# Reading an antibody interface on an ArsR regulator

An asparagine sits beside a serine in the tight turn between two strands of our target, an ArsR-family transcriptional regulator from Leptospira. The binder facing this hairpin is an antibody Fv. Every structure and binding effect here is computed, not measured.

Target sequence: MAAQKLDIKKTHLDSTIRGLKAVAHPDRLKILLHLSKKEHSVGELVDALGISQSAASQHLSKMKEAGYLGSKKVSNQVFYSIKDAKFKAFAKSLLQIFSR

Starting Fv: VH: EVQLVQSGAEVKKPGESLKISCKGSGYNFTESWIGWVRQMPGKGLEWMGIIDPKDLSERYSPSFQGQVTISADKSISTAYLQWSSLKASDTAMYYCARLLIETEDNVDDDYWGQGTLVTVSS VL: QSVLTQPPSVSGAPGQRVTISCTGSSSNFGPDQEVHWYQQLPGTAPKLLIYGNNKRHSGVPDRFSGSKSGTSASLAITGLQSEDEADYYCQSLDVSLDADVFGGGTKLTVL

The two are predicted to dock like this:
Amino acid sequence: MAAQKLDIKKTHLDSTIRGLKAVAHPDRLKILLHLSKKEHSVGELVDALGISQSAASQHLSKMKEAGYLGSKKVSNQVFYSIKDAKFKAFAKSLLQIFSR
Amino acid sequence: EVQLVQSGAEVKKPGESLKISCKGSGYNFTESWIGWVRQMPGKGLEWMGIIDPKDLSERYSPSFQGQVTISADKSISTAYLQWSSLKASDTAMYYCARLLIETEDNVDDDYWGQGTLVTVSS
Amino acid sequence: QSVLTQPPSVSGAPGQRVTISCTGSSSNFGPDQEVHWYQQLPGTAPKLLIYGNNKRHSGVPDRFSGSKSGTSASLAITGLQSEDEADYYCQSLDVSLDADVFGGGTKLTVL
Repeated sequence: MAAQKLDIKKTHLDSTIRGLKAVAHPDRLKILLHLSKKEHSVGELVDALGISQSAASQHLSKMKEAGYLGSKKVSNQVFYSIKDAKFKAFAKSLLQIFSR
Repeated sequence: EVQLVQSGAEVKKPGESLKISCKGSGYNFTESWIGWVRQMPGKGLEWMGIIDPKDLSERYSPSFQGQVTISADKSISTAYLQWSSLKASDTAMYYCARLLIETEDNVDDDYWGQGTLVTVSS
Repeated sequence: QSVLTQPPSVSGAPGQRVTISCTGSSSNFGPDQEVHWYQQLPGTAPKLLIYGNNKRHSGVPDRFSGSKSGTSASLAITGLQSEDEADYYCQSLDVSLDADVFGGGTKLTVL
């Protein structure tokens, strides 16, 4: 692997750390995995994870605030998805590296 | 302008199959979800299910799960509602609707088709 | 039976104010559940009036308004007009069913 000199600004490091912390939780990693496949409603994620609706909503809100997720309401249901291709690629790489 | 045009009224016998259609125009069909609503004669509105035409994923209200099939053909901007074996109790008006979608900064408006009357009698 | 309860009918004179209630349980009308309101004029398709408890849909006059508190929601119509004679439905997500549900509907008669 060719080494390259990195010029990392403190603000970029701080934002990167916040981003990593947003998915450093078992339930949030499971949410990331499910959403890497397709968008899901809150109810679908509650069922898939076996957690309370309030816990799921709290995790989803935290991940959305960190920039991983977008949401939309379709009629009365709230659906979450990974916001863009960069976050989908990151989720895939993260899981491949550590899950085999 | 946004329009949802449904197929014409149907008169059927119990046991027959039926597929009714809902054609969207005036918008990008895959950017909005389609829902189906039943209204039995003299009764209120009932949600049947919804479909995302982008990936064709469908979700049903529990009382309609296994009773009907919702589908779409995005190449012709059309959603469908289908029965494999009609019952007299399926006599109703059926509406399709382009569902309201809210994001942080945008709201895509709700629109309804004109309805398809289905009559099932011996 | 609908899990969202509406009065079967309400009436009012032209120019008056009427309200239509929609009441549910904590399983379908808790603090986080939003309500939509639909109008169905005789012989026509439903039309969205209010979404997100209190937001007017495009083209809806400001004499229509909505509110929600706890497990109870209300649609208010001021300056009642004859063309307001219709059926009105509330709608919300039933969290226990993970499905949208309509109220039983309210027939508004303009006297």

Numbering runs sequentially along each chain, without an antibody numbering scheme. Each trial mutates the incumbent, the best design so far, and is compared with it.

## The outer loops and the hairpin strand

Q: What happens on mutating heavy-chain proline 53 to isoleucine and light-chain asparagine 28 to lysine?

A: The modelled interface improves, and both mutations are kept. Neither position, in CDR-H2 and CDR-L1 respectively, steadily contacts the target before or after, so contacts do not explain the gain.

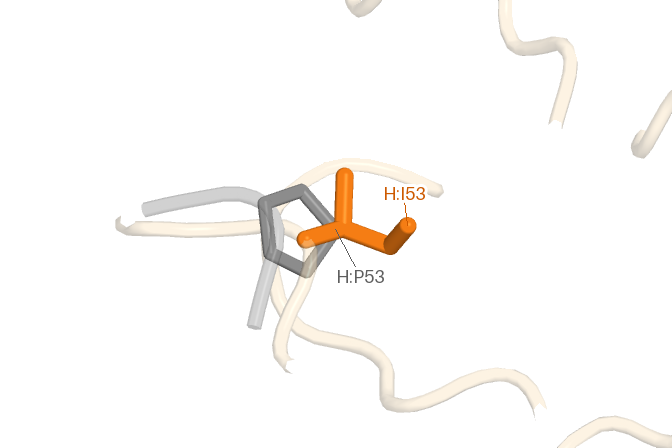
Heavy-chain proline 53 to isoleucine, with the old side chain gray and the new orange; target residues, blue in close-ups, are too distant to appear. In every panel, a dashed line is a polar contact in that particular model; a bond that most other predictions lack is treated as absent in the text.

Q: How about heavy-chain glutamate 102 to tyrosine with light-chain alanine 99 to histidine?

A: The pair is expected to reduce affinity and is dropped. The CDR-H3 glutamate lay against target Lys73, their backbones hydrogen-bonded, while the CDR-L3 alanine grazed target Gln77. The variant cannot be placed reliably, and neither mutation can be blamed alone.

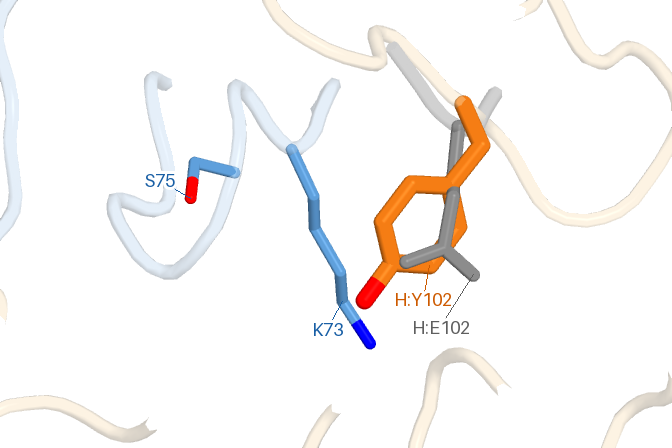
Heavy-chain glutamate 102 to tyrosine, with target Lys73 and Ser75.

Q: What follows from heavy-chain leucine 99 to tyrosine?

A: A large predicted loss, so the incumbent stands. This CDR-H3 leucine rests on target Val74, and with tyrosine no dependable binding arrangement emerges. The aromatic ring may be too bulky for the space.

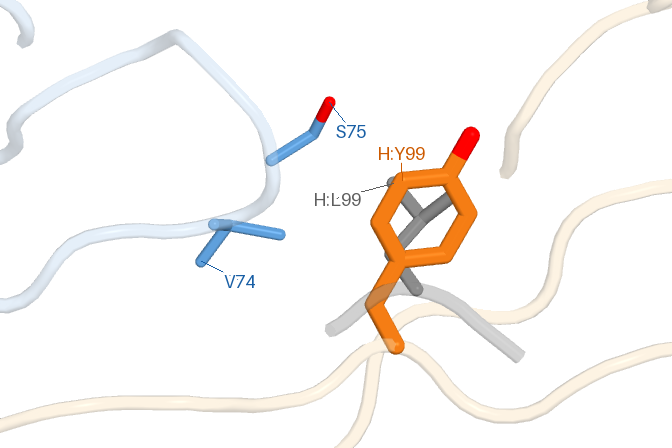
Heavy-chain leucine 99 to tyrosine, with target Val74 and Ser75.

## Around the hairpin turn

Q: How does heavy-chain isoleucine 50 to asparagine fare?

A: Predicted binding is about the same, and isoleucine stays. Either CDR-H2 residue only brushes target Gln77. Light-chain Asp98 gains hydrogen bonds to target Ser41 and Gln77, without evident benefit.

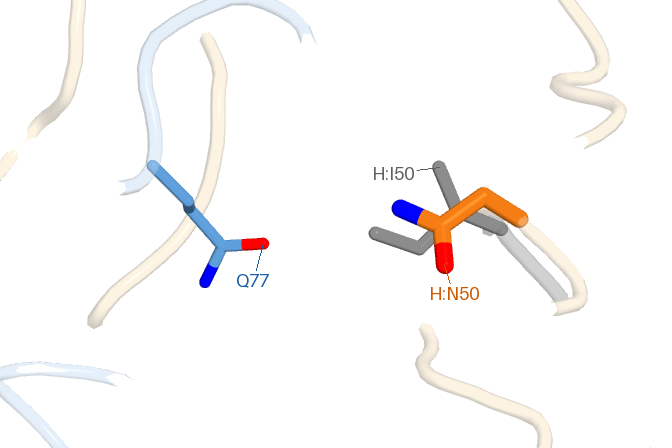
Heavy-chain isoleucine 50 to asparagine, beside target Gln77.

Q: What does light-chain aspartate 100 to leucine do?

A: It is expected to enhance affinity greatly and joins the incumbent. The CDR-L3 aspartate hydrogen-bonded to target Ser75 and leaned on target Asn76. Leucine packs against both, and light-chain Leu93 now also meets that asparagine. Burying a carboxylate means stripping away its water, so a nonpolar side chain may cover this uncharged turn at lower cost.

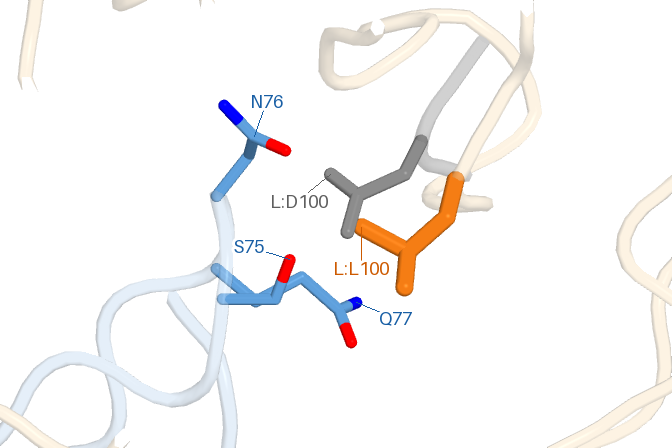
Light-chain aspartate 100 to leucine, with target Ser75, Asn76 and Gln77.

Q: And light-chain histidine 36 to tyrosine?

A: The modelled interface holds level, so histidine remains. Both rings sit against target Ser75 and Asn76. Tyrosine adds a hydrogen bond to the serine's backbone, which may merely replace one made with water.

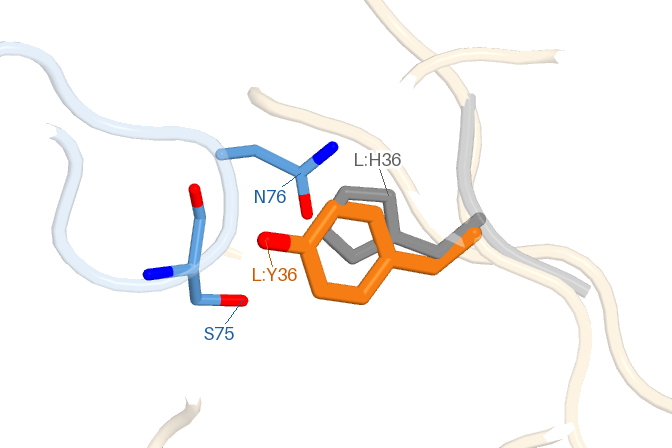
Light-chain histidine 36 to tyrosine, with target Ser75 and Asn76.

Q: What comes of light-chain aspartate 98 to glutamine?

A: Little changes in predicted affinity, and aspartate is retained. Glutamine keeps the contact with target Gly43 but trades hydrogen bonds to target Ser41 and Gln77 for one to target Gln53. It also removes a negative charge near target Glu44, so gains and losses may cancel.

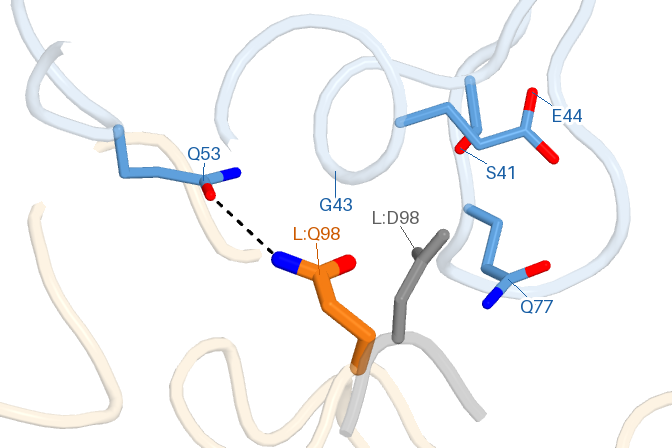
Light-chain aspartate 98 to glutamine, with target Ser41, Gly43, Glu44, Gln53 and Gln77.

## Along the hairpin

Q: What if heavy-chain leucine 99 to glycine is combined with heavy-chain isoleucine 101 to aspartate?

A: The modelled interface deteriorates sharply, and both are discarded. The leucine covered target Val74, and the isoleucine lightly touched target Lys72 through Val74. The variant's placement is uncertain. Lost nonpolar cover is a plausible cause, though the mutations' effects cannot be separated.

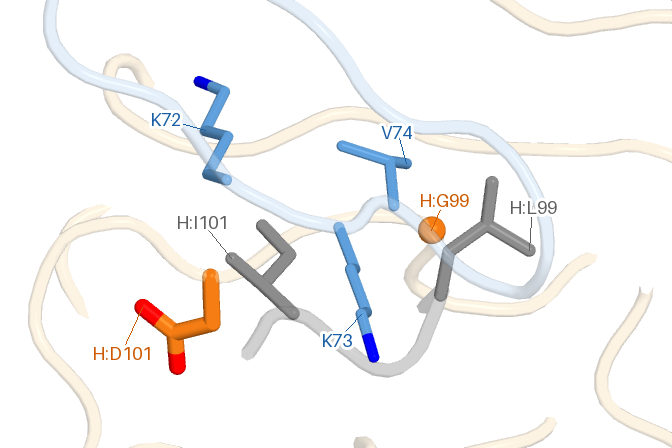
Heavy-chain leucine 99 to glycine and isoleucine 101 to aspartate, laid onto the earlier design's pose, with target Lys72, Lys73 and Val74.

Q: Where does light-chain leucine 100 to serine lead?

A: To a poorer predicted binder, so leucine stays. Serine scarcely reaches target Asn76, whereas leucine covered it and target Ser75. Being uncharged is apparently not enough, and nonpolar bulk seems to matter too.

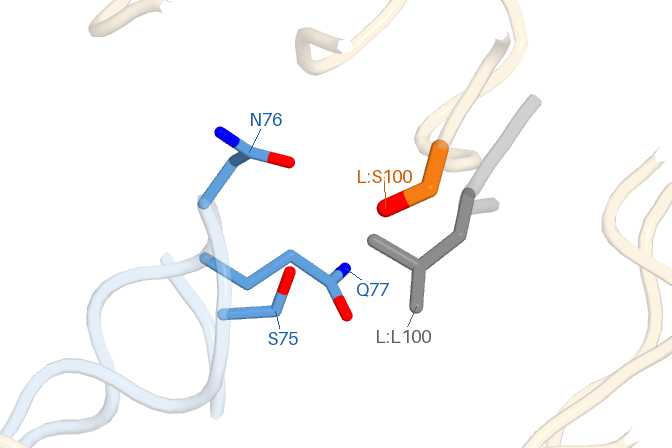
Light-chain leucine 100 to serine, with target Ser75, Asn76 and Gln77.

Q: How do light-chain glutamine 33 to serine and light-chain leucine 100 to aspartate fare together?

A: They bring a large predicted loss and are rejected. Serine gives up a faint contact with target Gln53. Aspartate hydrogen-bonds to target Ser75 and Asn76, but light-chain Glu34, Gln91 and Leu93 lose contacts with that asparagine. The earlier single exchange of aspartate for leucine suggests light-chain position 100 is the main cause.

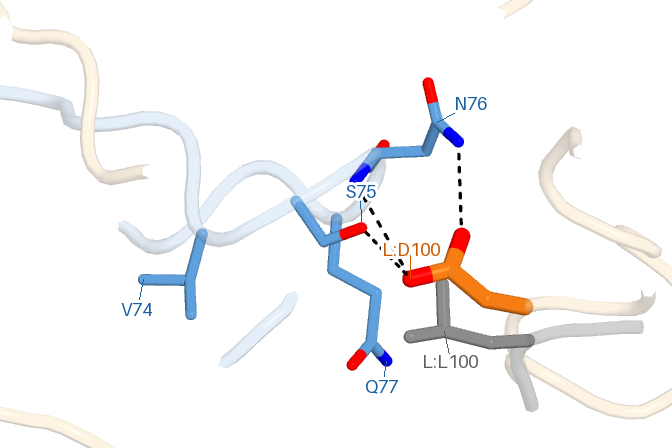
Light-chain leucine 100 to aspartate, with target Val74 through Gln77.

Q: What about light-chain aspartate 98 to leucine?

A: This is expected to reduce affinity, and the incumbent stands. The Fv docks differently, with leucine against target Ser57, Leu60, Ser61 and Tyr80 instead of aspartate's partners, target Ser41, Gly43 and Gln77. Since glutamine was tolerated, a polar side chain may help hold the original orientation.

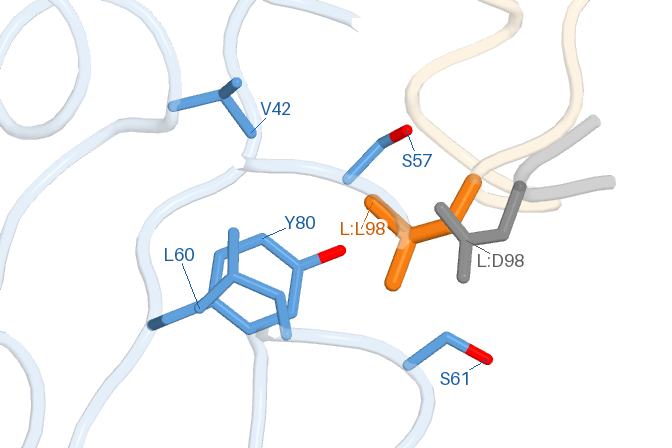
Light-chain aspartate 98 to leucine, the earlier binder laid onto the variant's pose, with target Ser57, Leu60, Ser61 and Tyr80.

## The charged flanks

Q: What is the effect of heavy-chain serine 57 to tryptophan?

A: A predicted loss, so it is not kept. The ring presses on target Lys38, which the CDR-H2 serine only skimmed, but the salt bridge between heavy-chain Glu104 and target Lys64 disappears. The bulk may nudge the Fv out of position.

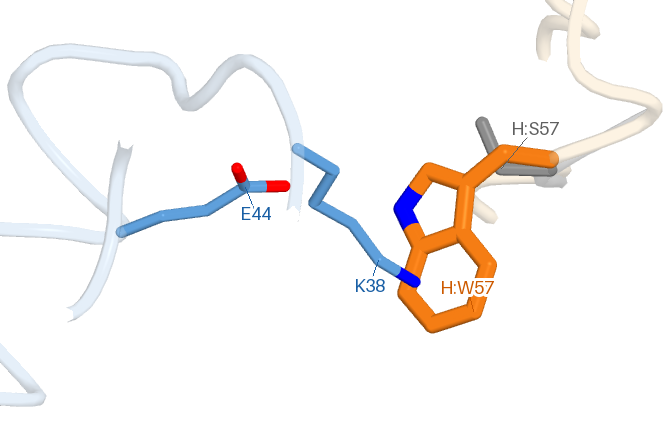
Heavy-chain serine 57 to tryptophan, with target Lys38 and Glu44.

Q: How does heavy-chain glutamate 102 to aspartate compare?

A: The modelled interface deteriorates, and glutamate remains. Aspartate preserves the charge and the backbone hydrogen bond with target Lys73 but no longer packs against it. Side-chain length probably matters here.

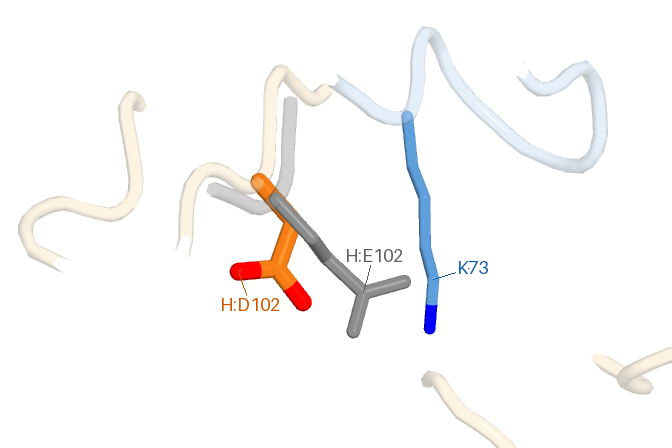
Heavy-chain glutamate 102 to aspartate, beside target Lys73.

Q: And heavy-chain arginine 59 to lysine?

A: Predicted affinity hardly moves, so arginine stays. Lysine loses the packing against target Phe79 but keeps the salt bridge to target Glu44, suggesting that either positive side chain serves.

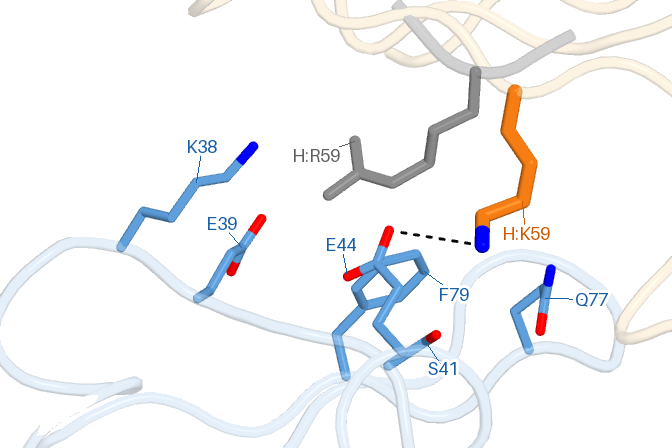
Heavy-chain arginine 59 to lysine, with target residues including Lys38, Glu44 and Phe79.

Q: What does heavy-chain aspartate 108 to glutamate bring?

A: No appreciable predicted change, leaving the incumbent in place. Neither CDR-H3 residue makes lasting contact with the target.

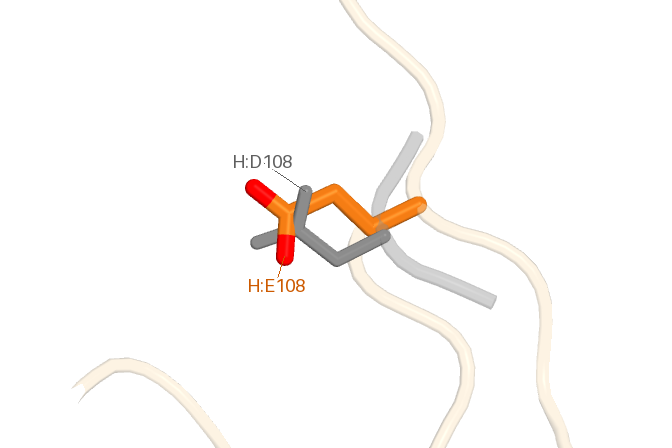
Heavy-chain aspartate 108 to glutamate, with no target residue near enough to draw.

Q: What happens with heavy-chain serine 57 to valine?

A: The variant is a better predicted binder and becomes the incumbent. Valine, like serine, only grazes target Lys38, so local contacts offer no explanation. Elsewhere, light-chain His36 gains a hydrogen bond to target Asn76, but it did so in the tryptophan variant too.

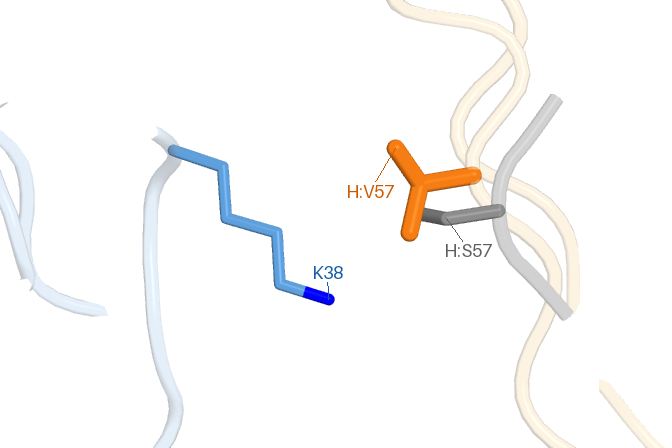
Heavy-chain serine 57 to valine, beside target Lys38.

## The light-chain rim

Q: What results from light-chain lysine 28 to asparagine?

A: Predicted binding is essentially unchanged, and lysine stays. Neither residue steadily touches the target. This reversal suggests that heavy-chain Ile53 supplied the first trial's gain.

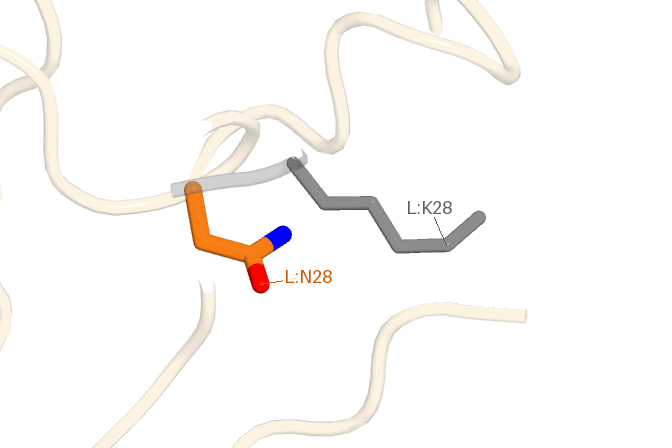
Light-chain lysine 28 to asparagine, the earlier binder laid onto the variant's pose, with no target residue near enough to draw.

Q: How about light-chain serine 92 to lysine?

A: The modelled interface is about as good as before, so serine remains. Both CDR-L3 residues make only glancing contact with target Asn76.

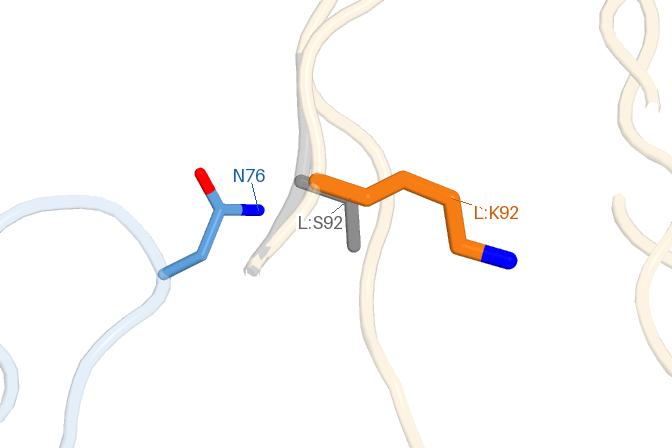
Light-chain serine 92 to lysine, beside target Asn76.

## The whole interface

The best design, a far better predicted binder than the start, carries heavy-chain Ile53 and Val57 with light-chain Lys28 and Leu100.

Final Fv: VH: EVQLVQSGAEVKKPGESLKISCKGSGYNFTESWIGWVRQMPGKGLEWMGIIDIKDLVERYSPSFQGQVTISADKSISTAYLQWSSLKASDTAMYYCARLLIETEDNVDDDYWGQGTLVTVSS VL: QSVLTQPPSVSGAPGQRVTISCTGSSSKFGPDQEVHWYQQLPGTAPKLLIYGNNKRHSGVPDRFSGSKSGTSASLAITGLQSEDEADYYCQSLDVSLDALVFGGGTKLTVL

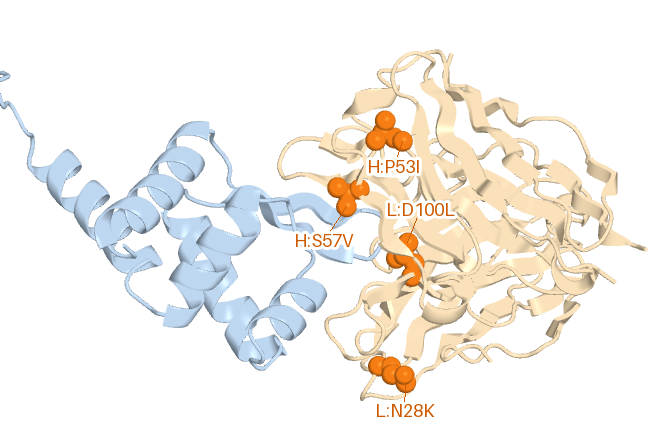
The final complex, with the target pale blue, the binder pale orange and side chains that differ from the start as orange spheres.

In this moderately confident model, the target's hairpin is gripped by both chains. Along its strand, the predictions favor heavy-chain Leu99 and Trp33 against target Val74, backbone hydrogen bonds from heavy-chain Leu100 and Glu102, and that glutamate's full length beside target Lys73. At the turn, they favor nonpolar bulk at light-chain position 100 over target Ser75 and Asn76, surrounded by light-chain Glu34, His36, Gln91 and Leu93.

Toward the edges, they favor a polar residue at light-chain position 98, a positive one at heavy-chain 59, valine at heavy-chain 57 and probably isoleucine at heavy-chain 53. They argue against large aromatic rings at heavy-chain positions 57 and 99, stripping CDR-H3 of its nonpolar side chains, and aspartate or serine at light-chain position 100.